A binder for this site on a DUF427 domain-containing protein has to satisfy a chemically mixed surface. Aromatic rings and a proline lie among glutamates, lysines and asparagines, spread over strands and loops. The problem is to cover the nonpolar parts without leaving buried polar groups short of partners, using side chains that project from fairly rigid helices.

The target sequence is MTKTGKARAVVKGTTVAEATEWEEVEGNVYFPPSSVRAEVLEKAELTTFCPWKGTASYYTLKVGDEKLENAAWYYPTPKDAAKEIKDHVAFYKSKVTVTVEVYQVSQEECK

The starting design, an 83-residue minibinder, is QSPMEEMLAVYREAIDRLPDPETREEFEEIMQEISDAYHDLHVYLFDNREDFSAEERAAYEEAIDRLSRQYQAIKEEKLARFQ

Structure prediction before any mutation:
Amino acid sequence: MTKTGKARAVVKGTTVAEATEWEEVEGNVYFPPSSVRAEVLEKAELTTFCPWKGTASYYTLKVGDEKLENAAWYYPTPKDAAKEIKDHVAFYKSKVTVTVEVYQVSQEECK
Amino acid sequence: QSPMEEMLAVYREAIDRLPDPETREEFEEIMQEISDAYHDLHVYLFDNREDFSAEERAAYEEAIDRLSRQYQAIKEEKLARFQ
Repeated sequence: MTKTGKARAVVKGTTVAEATEWEEVEGNVYFPPSSVRAEVLEKAELTTFCPWKGTASYYTLKVGDEKLENAAWYYPTPKDAAKEIKDHVAFYKSKVTVTVEVYQVSQEECK
Repeated sequence: QSPMEEMLAVYREAIDRLPDPETREEFEEIMQEISDAYHDLHVYLFDNREDFSAEERAAYEEAIDRLSRQYQAIKEEKLARFQ
């Protein structure tokens, strides 16, 4: 489901992703690829298979002196049910702080 | 008990609790726990792959997949009744 507002992923005080629109699937925040700082991403060897979403690939995050192995994942070739999250990056919450503030855009703001 | 078996138990127990919540918020919190446990299992299995034979890794992956299918079935049934 597409959400609007402010979503942010932070590693030890450093913002690694920030978006005003994102997808939420199964309680995970999927950041558009353009909203993620590409310089902190290093492709990892791990892949996993989800029957509904397809094969996930993983990133290791390198932020300053921190190296967080397999701390993010994405679906480069998702199945049809998950096509909205193609190449979106989700972060493993035990390693990365993810916060969201969902905005409601009301007709009252247009009055 | 091995770390793999402990994490499988966490995953299974979270899935078993998925029918319990009375609110949408609690239901979503349990789904997040299930997602975290799923990723814990795969990350551990990969990071420690030298400790497992190929047959053991395949067996654990099948166990995870079986639990994942159980989760999806419960989620779909609960969502239909919930909303």

The binder meets the target with its second and third helices. Every structure and every effect on binding described here is a prediction model's estimate, presumably reasonable but never measured. Each variant is made from the best design so far and compared with it, and replacements always refer to binder residues.

We begin with Ser35→Ile/Asp47→Asn, both in helix 2. Ser35 hydrogen-bonds to the target's Asn28, while Asp47 sits near a like charge, the target's Glu69. Benchmarked against the starting design, the variant ranks lower for predicted binding and is dropped. The model cannot place it reliably, so there are no new contacts to read. A branched isoleucine may be too bulky for the serine's place, but the pairing prevents us from blaming either replacement alone.

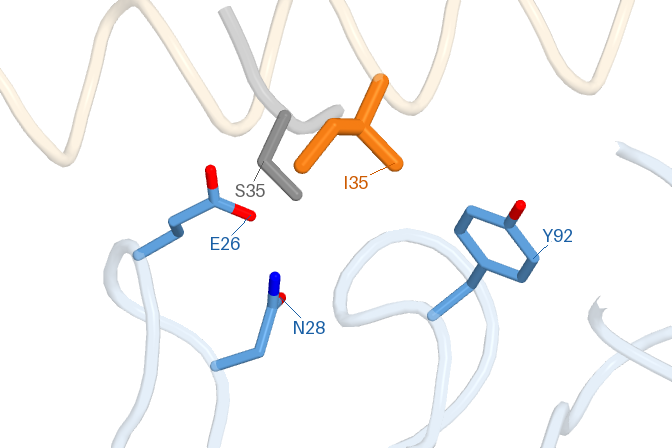
Ser35→Ile near the target's Glu26, Asn28 and Tyr92, with the old side chain in gray, the new one in orange and target residues in blue. Here and below, any dashes link polar atoms that lie close in one sampled model; a bond that most other predictions lack is treated as absent in the text.

Lys75→Gln, in helix 3, replaces a lysine that forms a salt bridge with the target's Glu26. Following this replacement, the modelled complex is about equally stable, and we keep the starting design. Glutamine only grazes the target's Glu26 and Trp52. The binder's Ser68 and Arg69 settle against the target's Pro51, while its Gln32 and Gln72 lose hydrogen bonds to the target's Lys93 and Trp52, respectively. Either these changes offset the missing salt bridge or it contributes little.

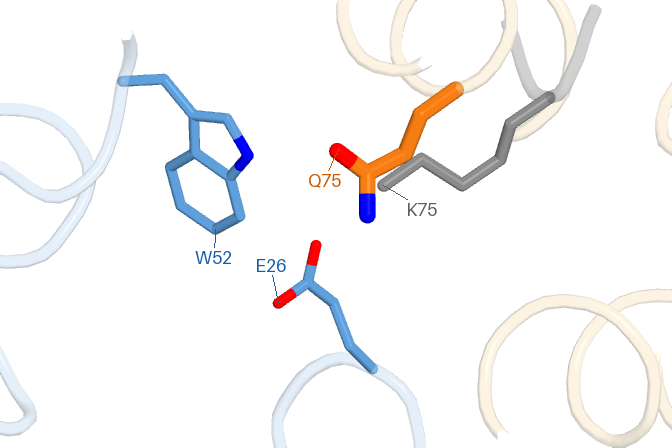
Lys75→Gln beside the target's Glu26 and Trp52.

Asp47→Leu removes the negative charge near the target's Glu69. The variant's predicted affinity is roughly maintained, and it is not adopted. Leucine brushes the target's Glu69 and Asn70, and the binder's Val43 gains contact with that asparagine. The apparent repulsion probably costs little, as is common where water can screen the charges.

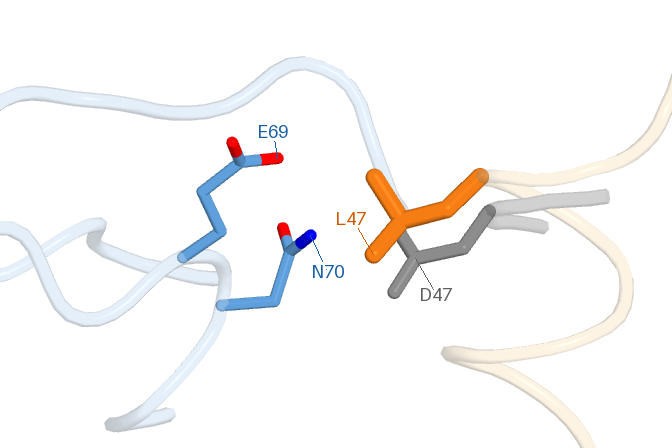
Asp47→Leu with the target's Glu69 and Asn70.

Asp47→Lys/Lys75→Met reverses the charge near the target's Glu69 and removes the one paired with its Glu26. In the model, the pair appears to have essentially no effect on binding, so the starting design stays. Neither new side chain holds a consistent contact. Placing a lysine near a glutamate does not guarantee a salt bridge.

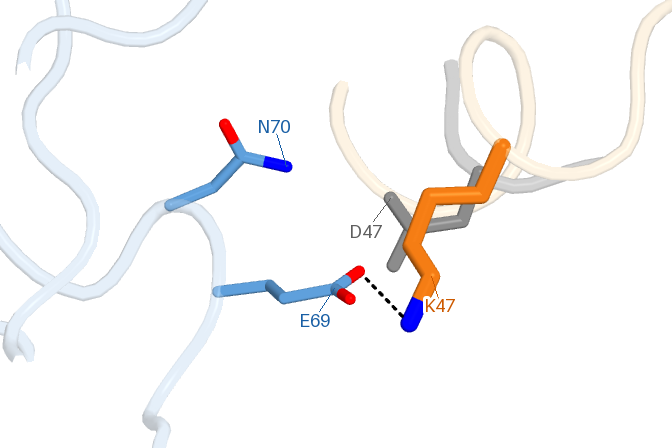
Asp47→Lys with the target's Glu69 and Asn70.

Tyr71→Phe takes the hydroxyl from a helix 3 ring that rests against the target's Glu26. This variant ranks about level with the best design so far for predicted binding and is set aside. Phenylalanine makes the same contact, suggesting that the hydroxyl is dispensable in this design.

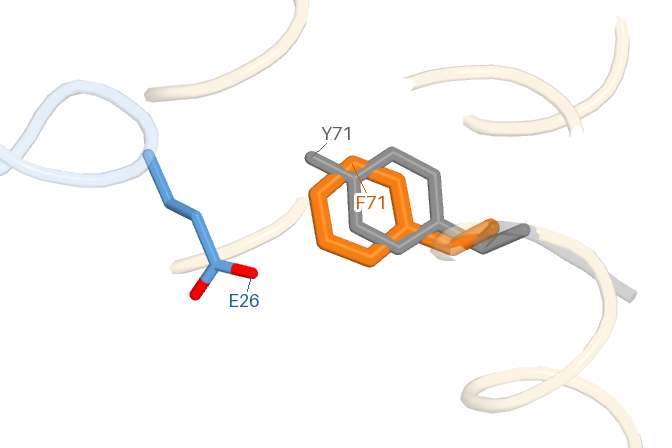
Tyr71→Phe next to the target's Glu26.

Tyr38→Ile replaces a helix 2 side chain that hydrogen-bonds to the backbone of the target's Phe49. After the replacement, the complex is predicted to be less stable, and tyrosine stays. No dependable binding geometry emerges. Isoleucine has neither the reach nor the polar tip for that bond, although this variant cannot distinguish losing the hydroxyl from losing the ring.

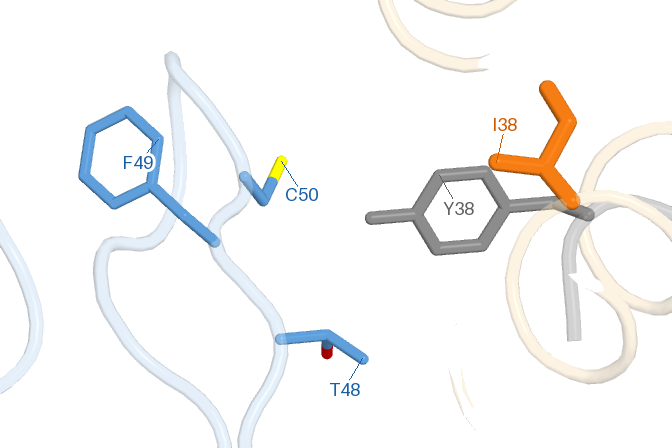
Tyr38→Ile, with the variant laid onto the earlier design's pose, near the target's Thr48, Phe49 and Cys50.

Phe46→Tyr/Lys75→Leu alters both helices. Phe46 lies against the target's Glu45 and Leu46, and Lys75 still pairs with the target's Glu26. The variant's predicted affinity increases, and it becomes the best design so far. Tyr46 now contacts the target's Asn70, and Leu75 lies against the target's Trp52. The binder's Gln72 gains contact with the target's Pro51, while the Gln32 and Gln72 hydrogen bonds that vanished with Lys75→Gln are lost here too. Tyrosine plausibly suits a partly polar patch, and leucine can shelter an indole ring in a way that glutamine and methionine did not. Neither replacement is tested alone, so the credit belongs to the pair.

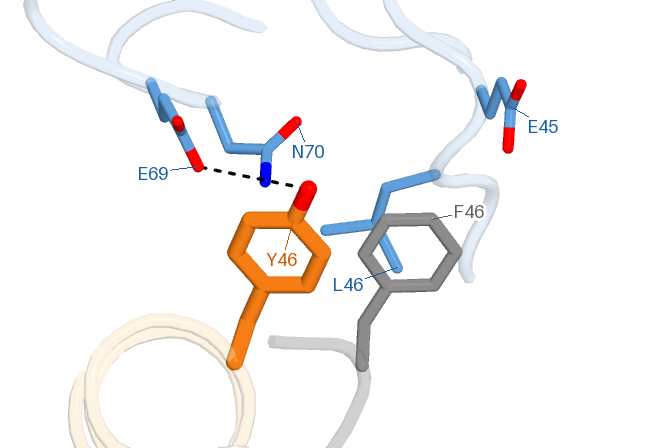
Phe46→Tyr among the target's Glu45, Leu46, Glu69 and Asn70.

Arg69→Tyr changes a helix 3 residue that only skims the target's Pro51. The replacement appears to improve modelled binding and is carried forward. Tyrosine makes firm contact with the proline, and elsewhere the binder's Asp36 gains a salt bridge to the target's Lys93. Aromatic faces pair well with proline rings, so the likely benefit is a broad, well-defined contact in place of a flexible, glancing one.

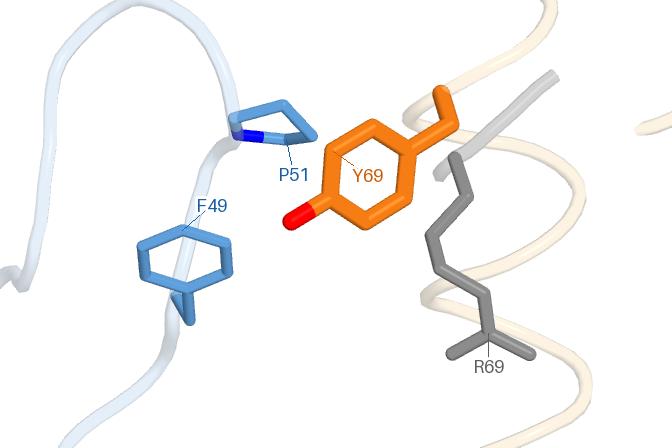
Arg69→Tyr with the target's Phe49 and Pro51.

His39→Arg sits in the middle of helix 2, where histidine now hydrogen-bonds to the target's Tyr58 and touches its Trp73 and Tyr92. Benchmarked against the best design so far, the variant ranks far higher for predicted binding and takes its place. Arginine keeps these interactions and also lies against Tyr58, although the binder's Tyr38 gives up a hydrogen bond to the target's Thr48. The longer side chain probably fills this aromatic cluster better. Its flat, positive guanidinium group can both donate hydrogen bonds and make cation–π interactions with electron-rich rings.

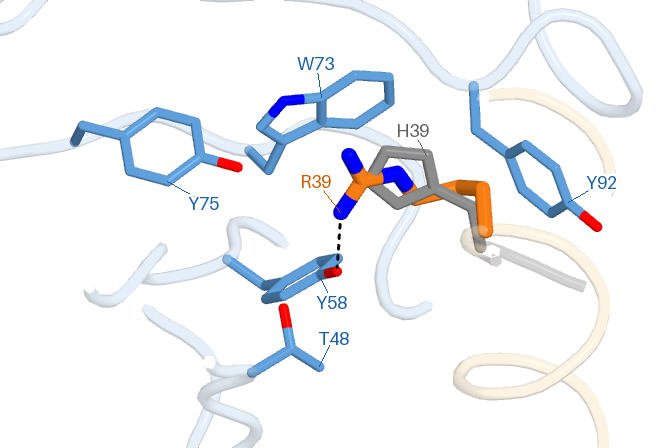
His39→Arg among the target's Thr48, Tyr58, Trp73, Tyr75 and Tyr92.

Tyr38→Phe keeps the ring but removes the hydroxyl of the residue bonded to the backbone of the target's Phe49. Following this replacement, the modelled complex is far less stable, and the variant is discarded. Phenylalanine finds no lasting contact, the binder shifts on the target, and the salt bridge from its Asp36 to the target's Lys93 disappears. Together with the isoleucine result, this suggests that the backbone hydrogen bond helps fix the binder's whole position.

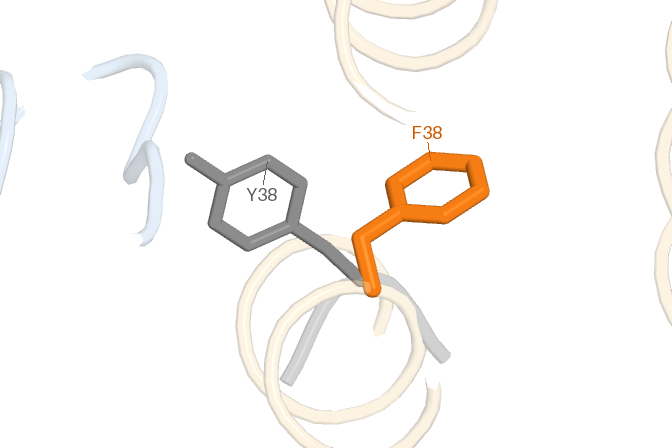
Tyr38→Phe, with the old binder laid onto the new pose and no target residue close enough to be drawn.

Met31→Phe changes a helix 2 side chain that leans on the target's Glu26. The variant's computed affinity decreases sharply, so methionine is retained. Phenylalanine still touches Glu26, but the binder's Ser35 loses contact with that glutamate, its Tyr71 leaves the target's Trp52, and its Gln72 loses a hydrogen bond to the backbone of the target's Pro51. A rigid ring may push its neighbors out of place where a flexible methionine adapts to them.

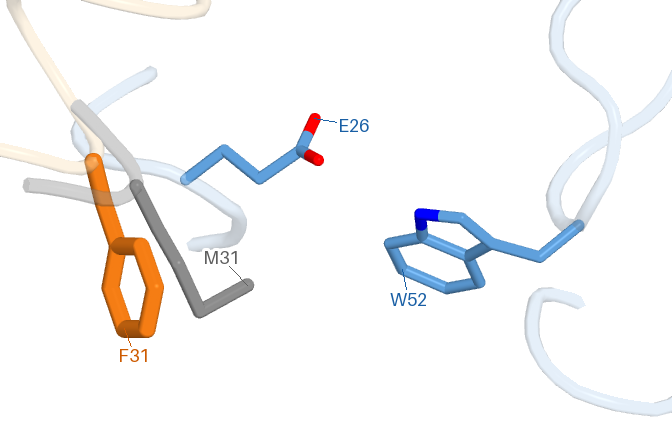
Met31→Phe near the target's Glu26 and Trp52.

Val43→Leu enlarges a helix 2 residue in contact with the target's Tyr92. It appears to leave predicted binding about unchanged and is not kept. Leucine touches the same ring, while a salt bridge between the binder's Asp47 and the target's Lys95 is lost. Either aliphatic side chain seems adequate here.

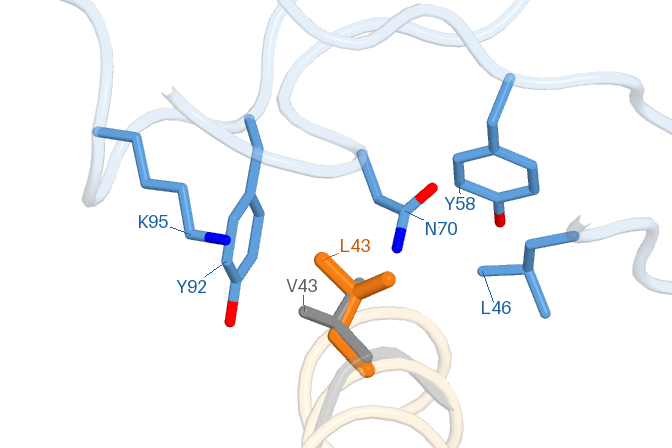
Val43→Leu among the target's Leu46, Tyr58, Asn70, Tyr92 and Lys95.

Phe27→Met concerns a helix 2 residue with no persistent target contact. The variant ranks about equally with the best design so far for predicted binding, and phenylalanine stays. Methionine does not engage the target either, as we might expect for a position outside the interface.

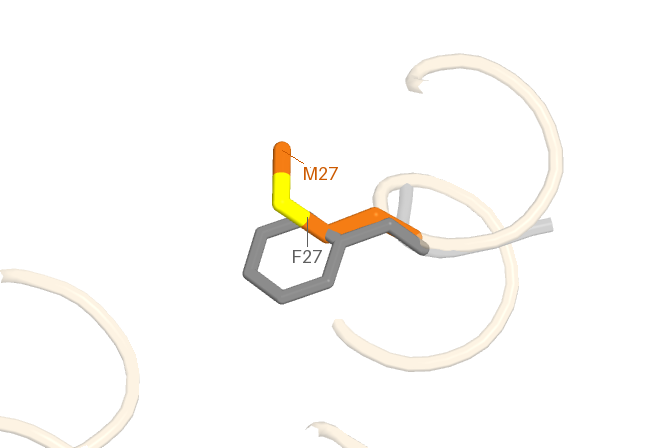
Phe27→Met, with no target residue close enough to be drawn.

Tyr71→Leu replaces a residue that by now hydrogen-bonds to the target's Glu26 and lies against its Trp52. With leucine, the complex is predicted to be much less stable, and the variant is dropped. The model no longer settles on a trustworthy arrangement. Since phenylalanine is tolerated in the starting design, the aromatic ring is the likelier requirement, although the hydroxyl may have gained importance since then.

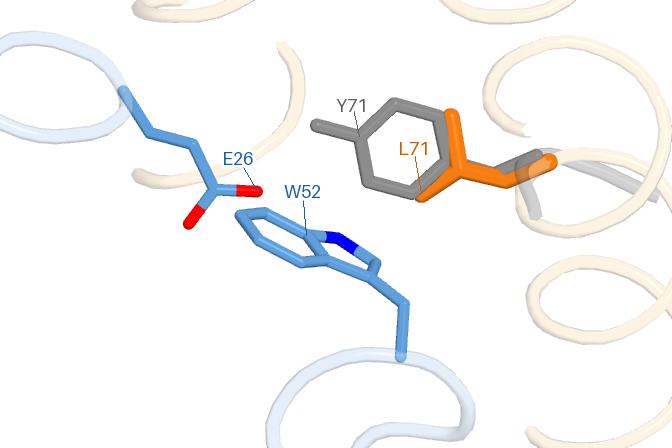
Tyr71→Leu, with the variant laid onto the earlier design's pose, beside the target's Glu26 and Trp52.

Ser35→Ala trims a side chain that touches the target's Glu26 and hydrogen-bonds to its Asn28. Predicted affinity is about maintained, and serine stays. Alanine keeps the Glu26 contact without the hydrogen bond. If isoleucine is responsible for the earlier loss at this position, its bulk is thus a better explanation than the missing hydroxyl.

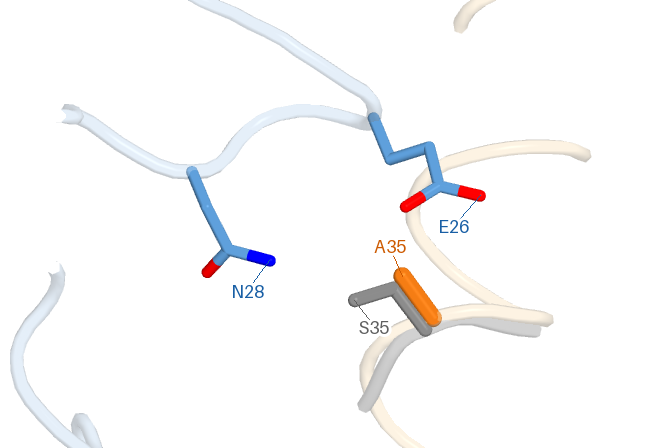
Ser35→Ala with the target's Glu26 and Asn28.

Asp36→Glu/Tyr46→Asn changes two helix 2 residues. Asp36 pairs with the target's Lys93, while Tyr46 now hydrogen-bonds to the target's Glu45 and covers its Glu45, Leu46 and Asn70. The pair appears to impair modelled binding and is not adopted. Glu36 holds no regular contact despite keeping the charge, and Asn46 reaches only the target's Leu46. The lost salt bridge, the reduced coverage or both could be responsible.

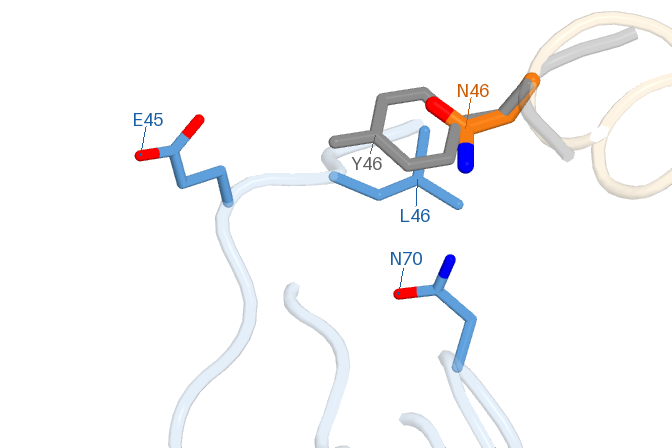
Tyr46→Asn with the target's Glu45, Leu46 and Asn70.

The overall best design carries His39→Arg/Phe46→Tyr/Arg69→Tyr/Lys75→Leu. Its interface is modelled with confidence, and it ranks far above the starting design for predicted binding.

Its sequence is QSPMEEMLAVYREAIDRLPDPETREEFEEIMQEISDAYRDLHVYLYDNREDFSAEERAAYEEAIDRLSYQYQAILEEKLARFQ

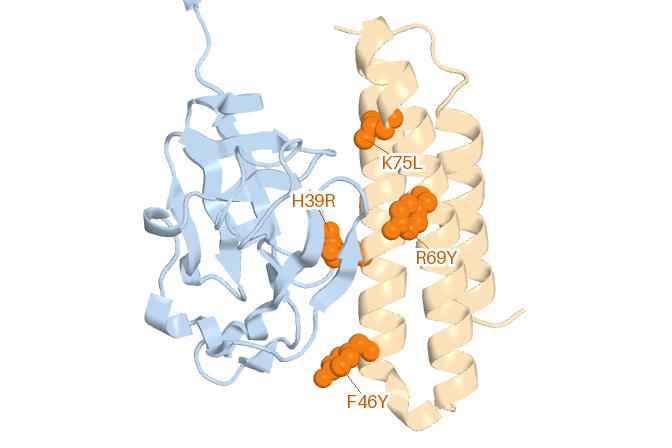
The whole final complex, with the target in pale blue, the binder in pale orange and the side chains that differ from the start as orange spheres.

On helix 2, the predictions favor arginine at position 39 within the target's cluster of Tyr58, Trp73 and Tyr92, and tyrosine at 38 for its hydrogen bond to the target's Phe49 backbone. On helix 3, they favor tyrosine at 69 against the target's Pro51 and an aromatic ring at 71 beside the target's Glu26 and Trp52. Tyrosine at 46, leucine at 75 and aspartate at 36 are also supported, but only by paired replacements.

Position 35 seems best kept small, position 43 accepts valine or leucine, and changing the charge at 47 shows no predicted benefit. The predictions argue most strongly against removing the hydroxyl at 38, exchanging the ring at 71 for leucine, and putting a rigid phenylalanine in place of the flexible methionine at 31.